Designing a two-helix binder against an Htaa protein surface

A flat, mixed surface poses an awkward problem for a small binder. Here the target offers greasy patches made by methionine, leucine and tryptophan, but histidines, lysines and exposed backbone sit right beside them. A binder has to cover the grease without burying polar groups that are left with no partner, and it has to keep its own charges away from like charges on the target.

The target is the Htaa protein from Actinocorallia, possibly one domain of it. Every structure here is a model and every outcome is a score computed on such models; nothing was measured, so whether any of these designs really binds is unknown.

Target sequence: MSGNAGGGLVWGLKASFLRYVTSAEGEIKVSDGADIAGSETEFLFPSGDEKGRFTGQVDFDAHGGMLKVTIADPWVEVAEDGKATLSVVNPAKLKTDRSQRITIADLGEIVPQGDGTAQASAALTMHGVWLLGNVYGPGDELDPVTFPWAG

The starting binder has 63 residues: a short leading loop, then two helices.

Starting binder sequence: QLSKSEVRDFKEIYEERLAAFEAKMKKRREKGGGSPKAQRSFARFLKSYLRQLEIMQKLLAAQ

The predicted pose of the binder on its target:
């Protein structure tokens, strides 16, 4: 049973990446319950059954299928030492083993927003660099993530 | 750092996508081929893509 206030994780990934895909005349598709948030530059990933776990899928496709990026089932996790991360399903295992995950970003401090949600800054990991098609570098700033978080 | 198995996974994905793209180009003629801006974006992307394949090949060959 979820302990969150409802809704889902809202994330734009990286504004420059969305512009890159659009300028390359690519496509952005949402599925598995994900949707475009009200700003049209962010995506909503519905809350799952456990705190910090979200569902839904966003696919980016450009360059005739040579650039494909899949963000599926993002999870916010906090380790025992307080370190926060954002992970997604490993795109190489989407069809065979969705339990295999890749940490796409290191998250900064989880900051309550006063409405039952929290926000964290996000910095791209080395694994995230490869997941995004190698157009960015490790440590690059991503859009912040906003998510239900009853602390 | 990526593990060798992770590098192998990404290399396989990149190779499959490139082969599929090349087969698509051989099978049918593209109508228009996109705007000049889109064509330049693709050329830069393809150059980087092939370089990343080379890097992955070198990483897997190193013991």
């Amino acid at each position: 049973m979820s302990g969150n206030a409802g809704g889902g994780l809202v994330w734009g990934l990286k504004a420059s990446f969305l512009r890159y895909v659009t300028s390359a005349e690519g496509e952005i598709k949402v599925s598995d319950g994900a949707d475009i948030a009200g700003s049209e530059t962010e995506f909503l990933f519905p809350s799952g059954d456990e705190k910090g776990r979200f569902t839904g899928q966003v696919d980016f496709d450009a360059h005739g299928g040579m650039l494909k990026v899949t963000i599926a089932d993002p999870w916010v996790e906090v380790a025992e030492d307080g370190k926060a991360t954002l992970s997604v399903v490993n795109p190489a295992k989407l069809k065979t083993d969705r339990s295999q995950r890749i940490t796409i970003a290191d998250l900064g401090e989880i900051v309550p927003q006063g409405d039952g949600t929290a926000q964290a800054s996000a910095a791209l990991t080395m694994h995230g660099v490869w997941l995004l098609g190698n157009v960015y570098g490790p440590g690059d700033e991503l859009d912040p993530v906003t998510f239900p978080w009853a602390g | 750092q990526l593990s060798k198995s992770e590098v192998r996974d990404f290399k396989e994905i990149y190779e499959e996508r490139l082969a599929a793209f090349e087969a698509k180009m051989k099978k049918r003629r593209e109508k228009g081929g996109g705007s000049p801006k889109a064509q330049r974006s693709f050329a830069r992307f393809l150059k980087s893509y092939l370089r990343q394949l080379e890097i992955m090949q070198k990483l897997l060959a190193a013991q």

In the starting model, helix 1 of the binder lays F10 on target W130, R17 on M66 and K68, and F21 on G64 and M66, while Y14 hydrogen-bonds to N134. Helix 2 adds F42, F45, L46 and Y49, all touching target M66. Each mutant below is compared with the template, meaning the best design so far.

The first mutant carries L2->F, A38->R and Y49->L. In the template, L2 in the loop touches target H127 and W130, A38 on helix 2 sits at the edge near S23 and E25, and Y49 rests on M66. This mutant is predicted to bind better, and becomes the template. F2 now reaches M126 as well as H127 and W130, R38 hydrogen-bonds to the backbone of S23, and L49 moves to W130 and N134. The larger ring at position 2 may help, but the three edits cannot be separated.

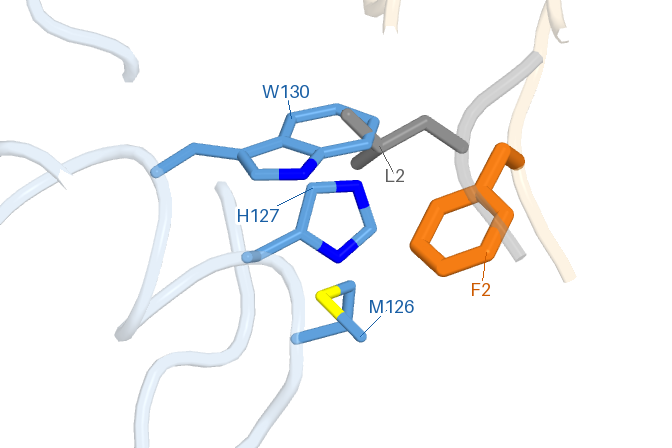
Close-up of L2->F, with the old side chain gray, the new one orange and target residues M126, H127 and W130 blue. The close-ups each come from a single predicted structure, whose polar contacts are dashed; the text goes by what most predictions agree on, which may be fewer bonds.

Next come Q1->R, R38->V and L49->A. Q1 lies at the margin near target H127, R38 holds the backbone of S23, and L49 covers W130 and N134. The template stays, since the mutant is predicted to bind worse. V38 touches H63 but has no polar group to replace arginine's hydrogen bond, and A49 keeps only N134. Lost side-chain reach is a plausible reason, though the edits came together.

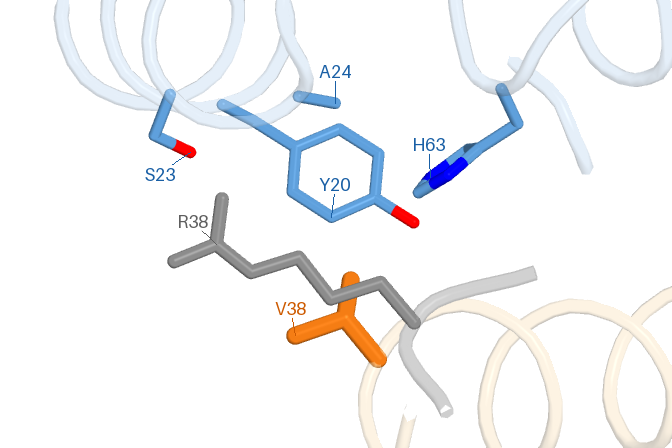
Close-up of R38->V with target residues Y20, S23, A24 and H63.

A single edit follows, R17->N on helix 1. R17 lies against target M66 and K68 and hydrogen-bonds to the backbone of K68. With asparagine there, the design is predicted to bind better, and it is the new template. N17 still touches M66 and K68 but gives up the hydrogen bond. The likely gain is in charge: arginine and lysine are both positive and repel each other, and asparagine is neutral.

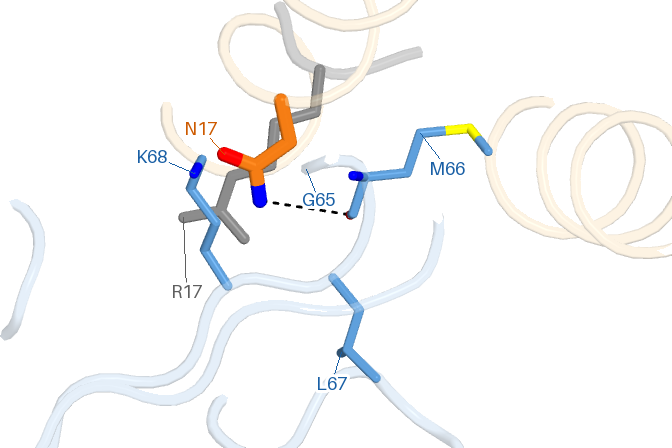
Close-up of R17->N with target residues G65, M66, L67 and K68.

Three aromatic positions on helix 1 change together in F10->W, Y14->W and F21->E. F10 covers target W130 and L131, Y14 packs against W130 and hydrogen-bonds to its backbone, and F21 covers G64 and M66. Predicted to bind far worse, this mutant is dropped. The model finds no dependable placement for it, so there are no new contacts to read. One likely contributor is F21->E, which puts a negative charge where a greasy ring had been.

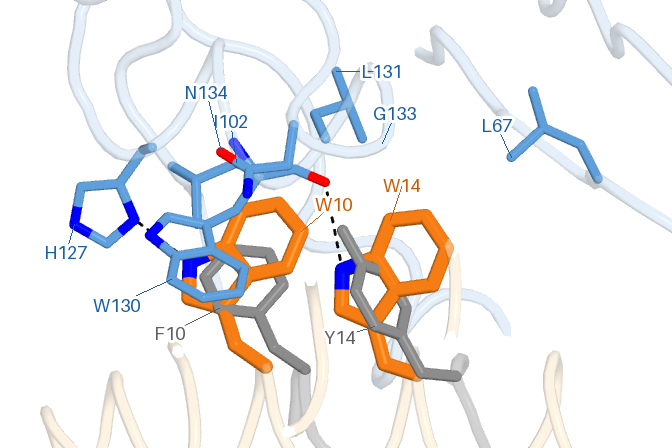
Close-up of F10->W and Y14->W with target residues L67, I102, H127, W130, L131, G133 and N134.

Y14->L is paired with L53->V. Y14 has the two interactions with target W130 just described, and L53 on helix 2 touches the same tryptophan. The result is a mutant predicted to bind far worse, and the template is kept. V53 still meets W130, but L14 has no lasting contact with the target. Leucine cannot form tyrosine's side-chain hydrogen bond, which probably matters here.

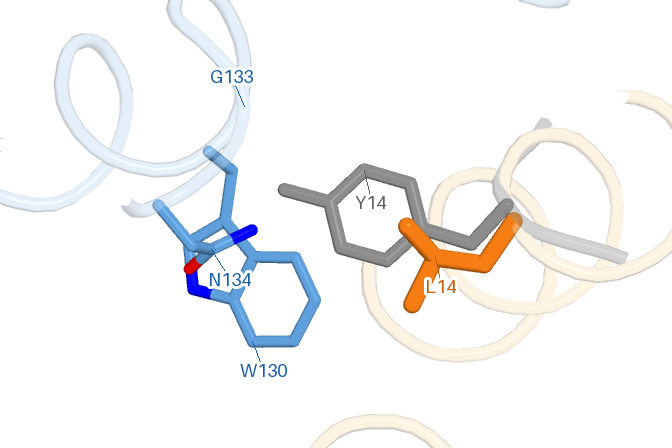
Close-up of Y14->L with target residues W130, G133 and N134.

Position 14 changes again in Y14->E, this time with L49->F. Y14 still serves target W130, and L49 touches W130 and N134. Again the mutant is predicted to bind far worse, and the template does not move. No reliable pose emerges. Glutamate can hydrogen-bond, but it lacks the aromatic ring and adds a charge, which may be why it is a poor stand-in; the part played by F49 is unknown.

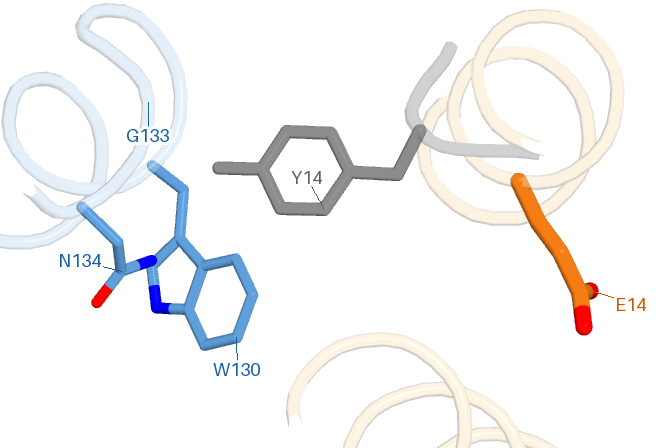
Close-up of Y14->E, laid onto the earlier design's pose, with target residues W130, G133 and N134.

The next pair is E6->P and N17->A. E6, early in helix 1, touches target H127 and hydrogen-bonds to it, while N17 lies on M66 and K68. By prediction this mutant binds far worse than the template, which stays. Its placement on the target is not trustworthy, so contacts cannot explain the drop. Proline's side chain cannot hydrogen-bond to H127 as glutamate did, and that may be part of the cost.

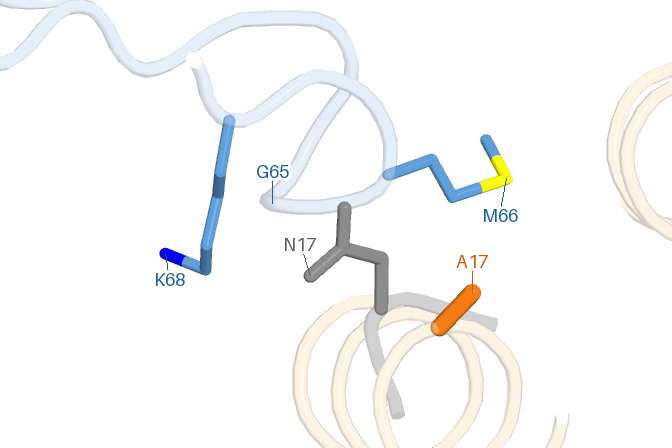
Close-up of N17->A, laid onto the earlier design's pose, with target residues G65, M66 and K68.

On helix 2, Q39->Y and F45->H arrive together. Q39 touches target H63, and F45 touches N134. The pair is predicted to bind better and is carried forward as the template. Y39 spreads over H63, G64 and M66. H45 hydrogen-bonds through its side chain to the backbone of G133 and N134, and also touches V135. A polar ring probably suits this exposed backbone better than phenylalanine does, though the gain belongs to the pair.

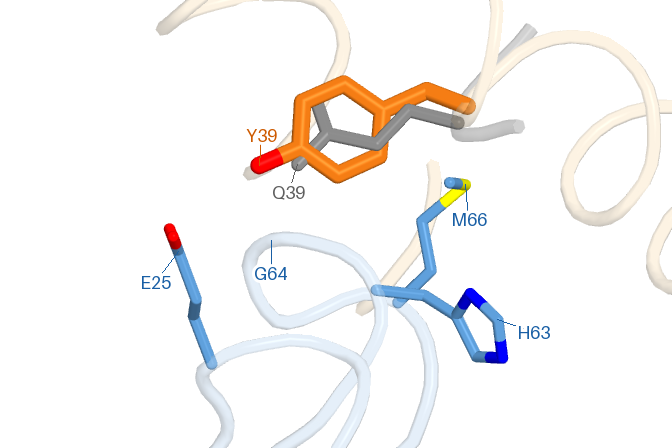
Close-up of Q39->Y with target residues E25, H63, G64 and M66.

F21->R and H45->W are tried next. F21 covers target G64 and M66, and H45 has the backbone hydrogen bonds just gained. The outcome is a mutant predicted to bind far worse, so the template holds. The model cannot place it with confidence. Arginine brings a positive charge to a spot where F21 was making greasy contact with M66, a likely but unproven cause.

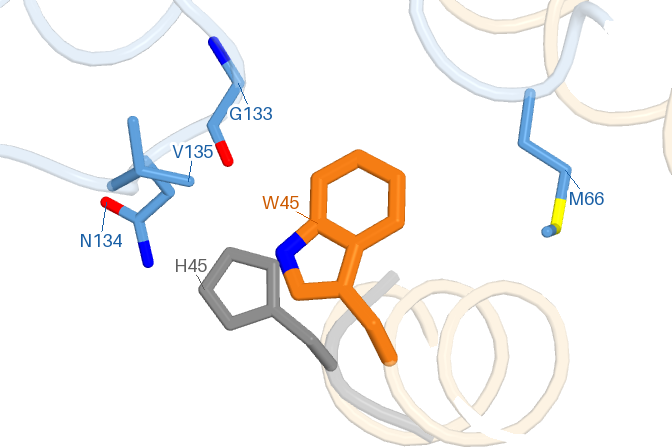
Close-up of H45->W, laid onto the earlier design's pose, with target residues M66, G133, N134 and V135.

E6->H stands alone. E6 hydrogen-bonds to target H127 and touches it. The mutant is predicted to bind about as well as the template, which is retained. H6 keeps both interactions with H127 and adds contact with I102, while L49 lets go of G133. Since histidine can also hydrogen-bond, the main role of the position seems preserved.

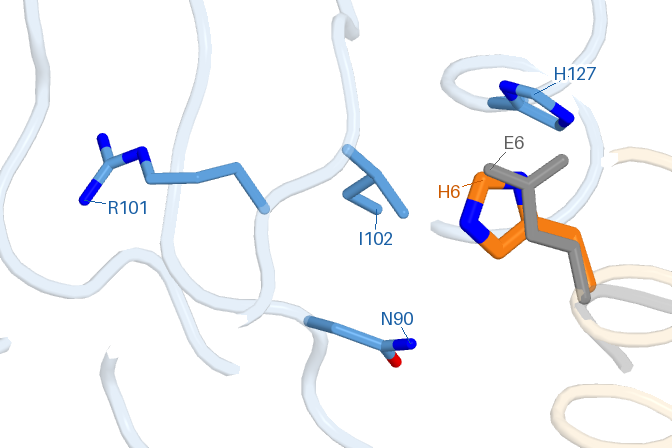
Close-up of E6->H with target residues N90, R101, I102 and H127.

Helix 2 now takes two tyrosines, R38->Y and L49->Y. R38 sits near target E25, and L49 touches G133 and N134. This mutant is predicted to bind worse, leaving the template in place. Taken singly, the new contacts look good: Y38 hydrogen-bonds to E25, and Y49 touches W130, G133 and N134 and hydrogen-bonds to the backbone of W130. But Y14 loses its own hydrogen bond to that backbone, so Y49 may simply be displacing a partner already in place.

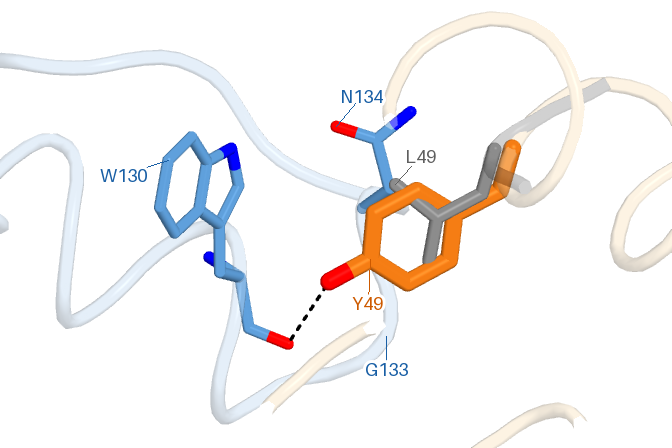
Close-up of L49->Y with target residues W130, G133 and N134.

F10->Y is another lone edit, adding one hydroxyl to the ring. F10 nestles among target P91, I102, W130 and L131. The tyrosine version is predicted to bind worse and is set aside. Y10 gains a hydrogen bond to H127 and keeps W130 and L131, but loses P91 and I102. A polar hydroxyl probably sits poorly in such greasy surroundings.

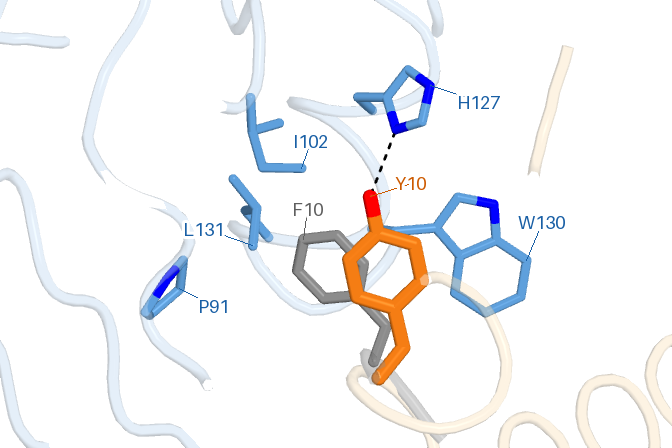
Close-up of F10->Y with target residues P91, I102, H127, W130 and L131.

Two methionines go into helix 2 with Y39->M and L46->M. Y39 covers target H63, G64 and M66, and L46 touches M66. Worse predicted binding follows, and the template remains. M39 keeps only H63, while M46 holds M66 and adds G133. The loss of the broad aromatic ring at 39 is the likelier problem, although L46->M is not cleared.

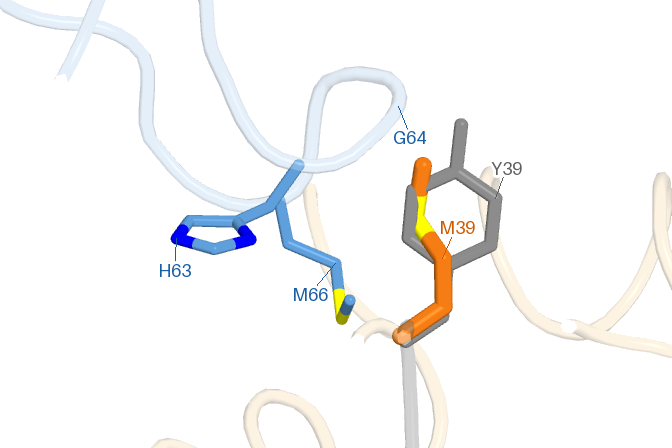
Close-up of Y39->M with target residues H63, G64 and M66.

F2->I and E6->T come as a pair. F2 touches target M126, H127 and W130, and E6 touches and hydrogen-bonds to H127. Together they are predicted to bind better, and the mutant takes over as the template. I2 touches the same three residues, and T6 keeps both interactions with H127. The contacts are almost unchanged, so they do not explain the gain.

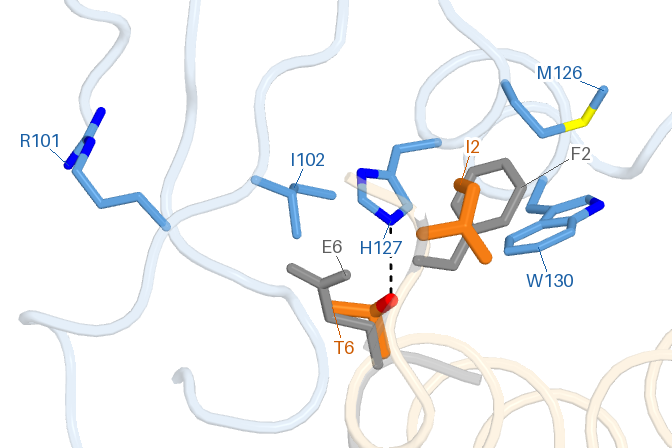
Close-up of F2->I and E6->T with target residues R101, I102, M126, H127 and W130.

Three greasy contacts are reshaped by I13->M, Y39->I and F42->L. I13 touches target P91 and A92, Y39 covers H63, G64 and M66, and F42 covers H63, M66 and L67. The prediction is worse binding, and the template stands. M13 loses A92 and I39 keeps only H63, while L42 retains all three of its contacts. Isoleucine lacks the reach of tyrosine's ring, which may explain part of the loss.

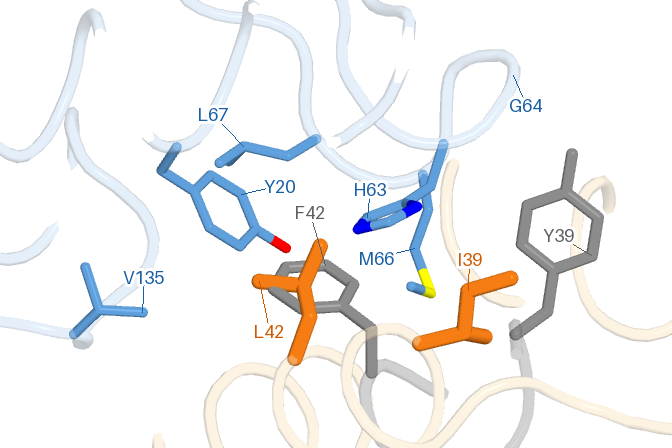
Close-up of F42->L and Y39->I with target residues Y20, H63, G64, M66, L67 and V135.

Q1->Y, I13->L and L53->A follow. Q1 hovers near target H127, I13 touches P91 and A92, and L53 touches W130. This combination is predicted to bind worse, so nothing is carried forward. L13 and A53 keep their partners, and Y1 stays marginal. Alanine at 53 offers less surface to W130, a possible reason that the contact pattern alone does not settle.

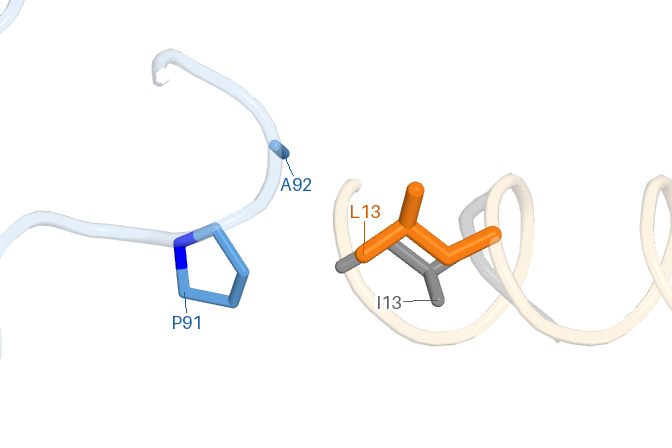
Close-up of I13->L with target residues P91 and A92.

E22->L changes a helix 1 residue that has no lasting contact with the target. The mutant is predicted to bind about equally, and the template is kept. L22 does not touch the target either, which fits the lack of any clear effect.

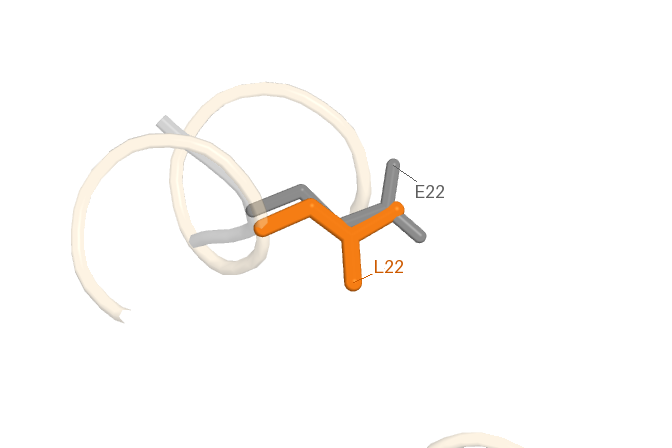
Close-up of E22->L, where no target residue is close enough to be drawn.

L18->R and F21->M sit close together on helix 1. L18 only grazes target M66, while F21 covers G64 and M66. The mutant is predicted to bind far worse, and the template is unchanged. No dependable pose is found. Methionine is greasy but not aromatic, so the loss of the ring may matter, though the new charge at 18 could be equally to blame.

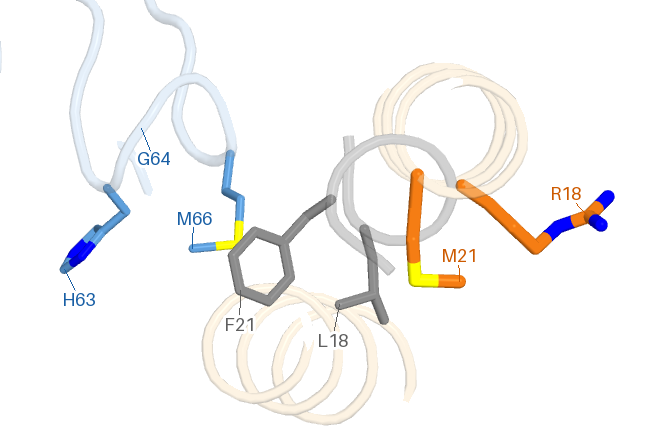
Close-up of F21->M and L18->R with target residues H63, G64 and M66.

The best design is therefore the one that gained F2->I and E6->T. It differs from the start at positions 2, 6, 17, 38, 39, 45 and 49, and is predicted to bind far better than the start.

Final binder sequence: QISKSTVRDFKEIYEENLAAFEAKMKKRREKGGGSPKRYRSFARHLKSLLRQLEIMQKLLAAQ

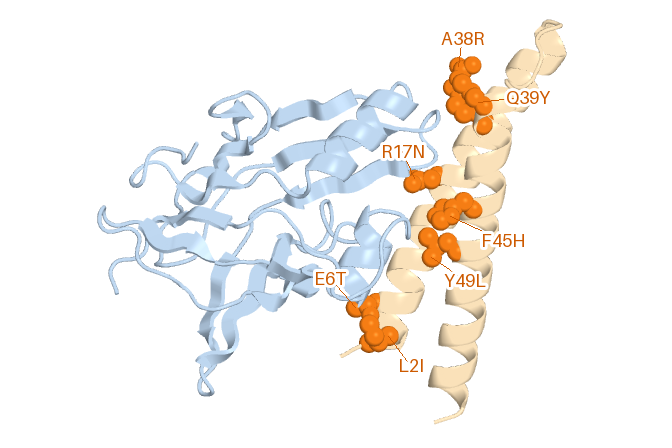
The whole final complex, target pale blue and binder pale orange, with the side chains that differ from the start as orange spheres.

What does this target want from a binder? Around target W130, the predictions favor a greasy residue at 2, phenylalanine at 10 and leucine at 53. The case for F10 over tyrosine is clean, because that edit was made alone; the case for L53 is not. Y14 should probably stay: its side chain hydrogen-bonds to the backbone of W130, L131 and G133 in the final model, and all three replacements fared far worse, though always with other edits. Position 6 wants a side chain that can hydrogen-bond to H127, and proline there is a risk.

Around target M66, the predictions favor aromatic rings at 21 and 39. Glutamate, arginine and methionine at 21 all came with large predicted losses, and glutamine, methionine and isoleucine at 39 all trailed tyrosine, but none of these was tested alone. At 17, near K68, neutral asparagine is favored over arginine, and this comparison is clean. At 38, arginine forms a salt bridge with E25 in the final model, and valine and tyrosine did worse in company. At 45, histidine suits the exposed backbone of G133 and N134, and at 49 leucine is favored over alanine or tyrosine, again with partners present.

The things to avoid are charges set against the greasy patch, a positive charge beside K68, and new polar contacts that cost an established one. Edits that never reach the target, as at 22, are unlikely to change the predicted binding much.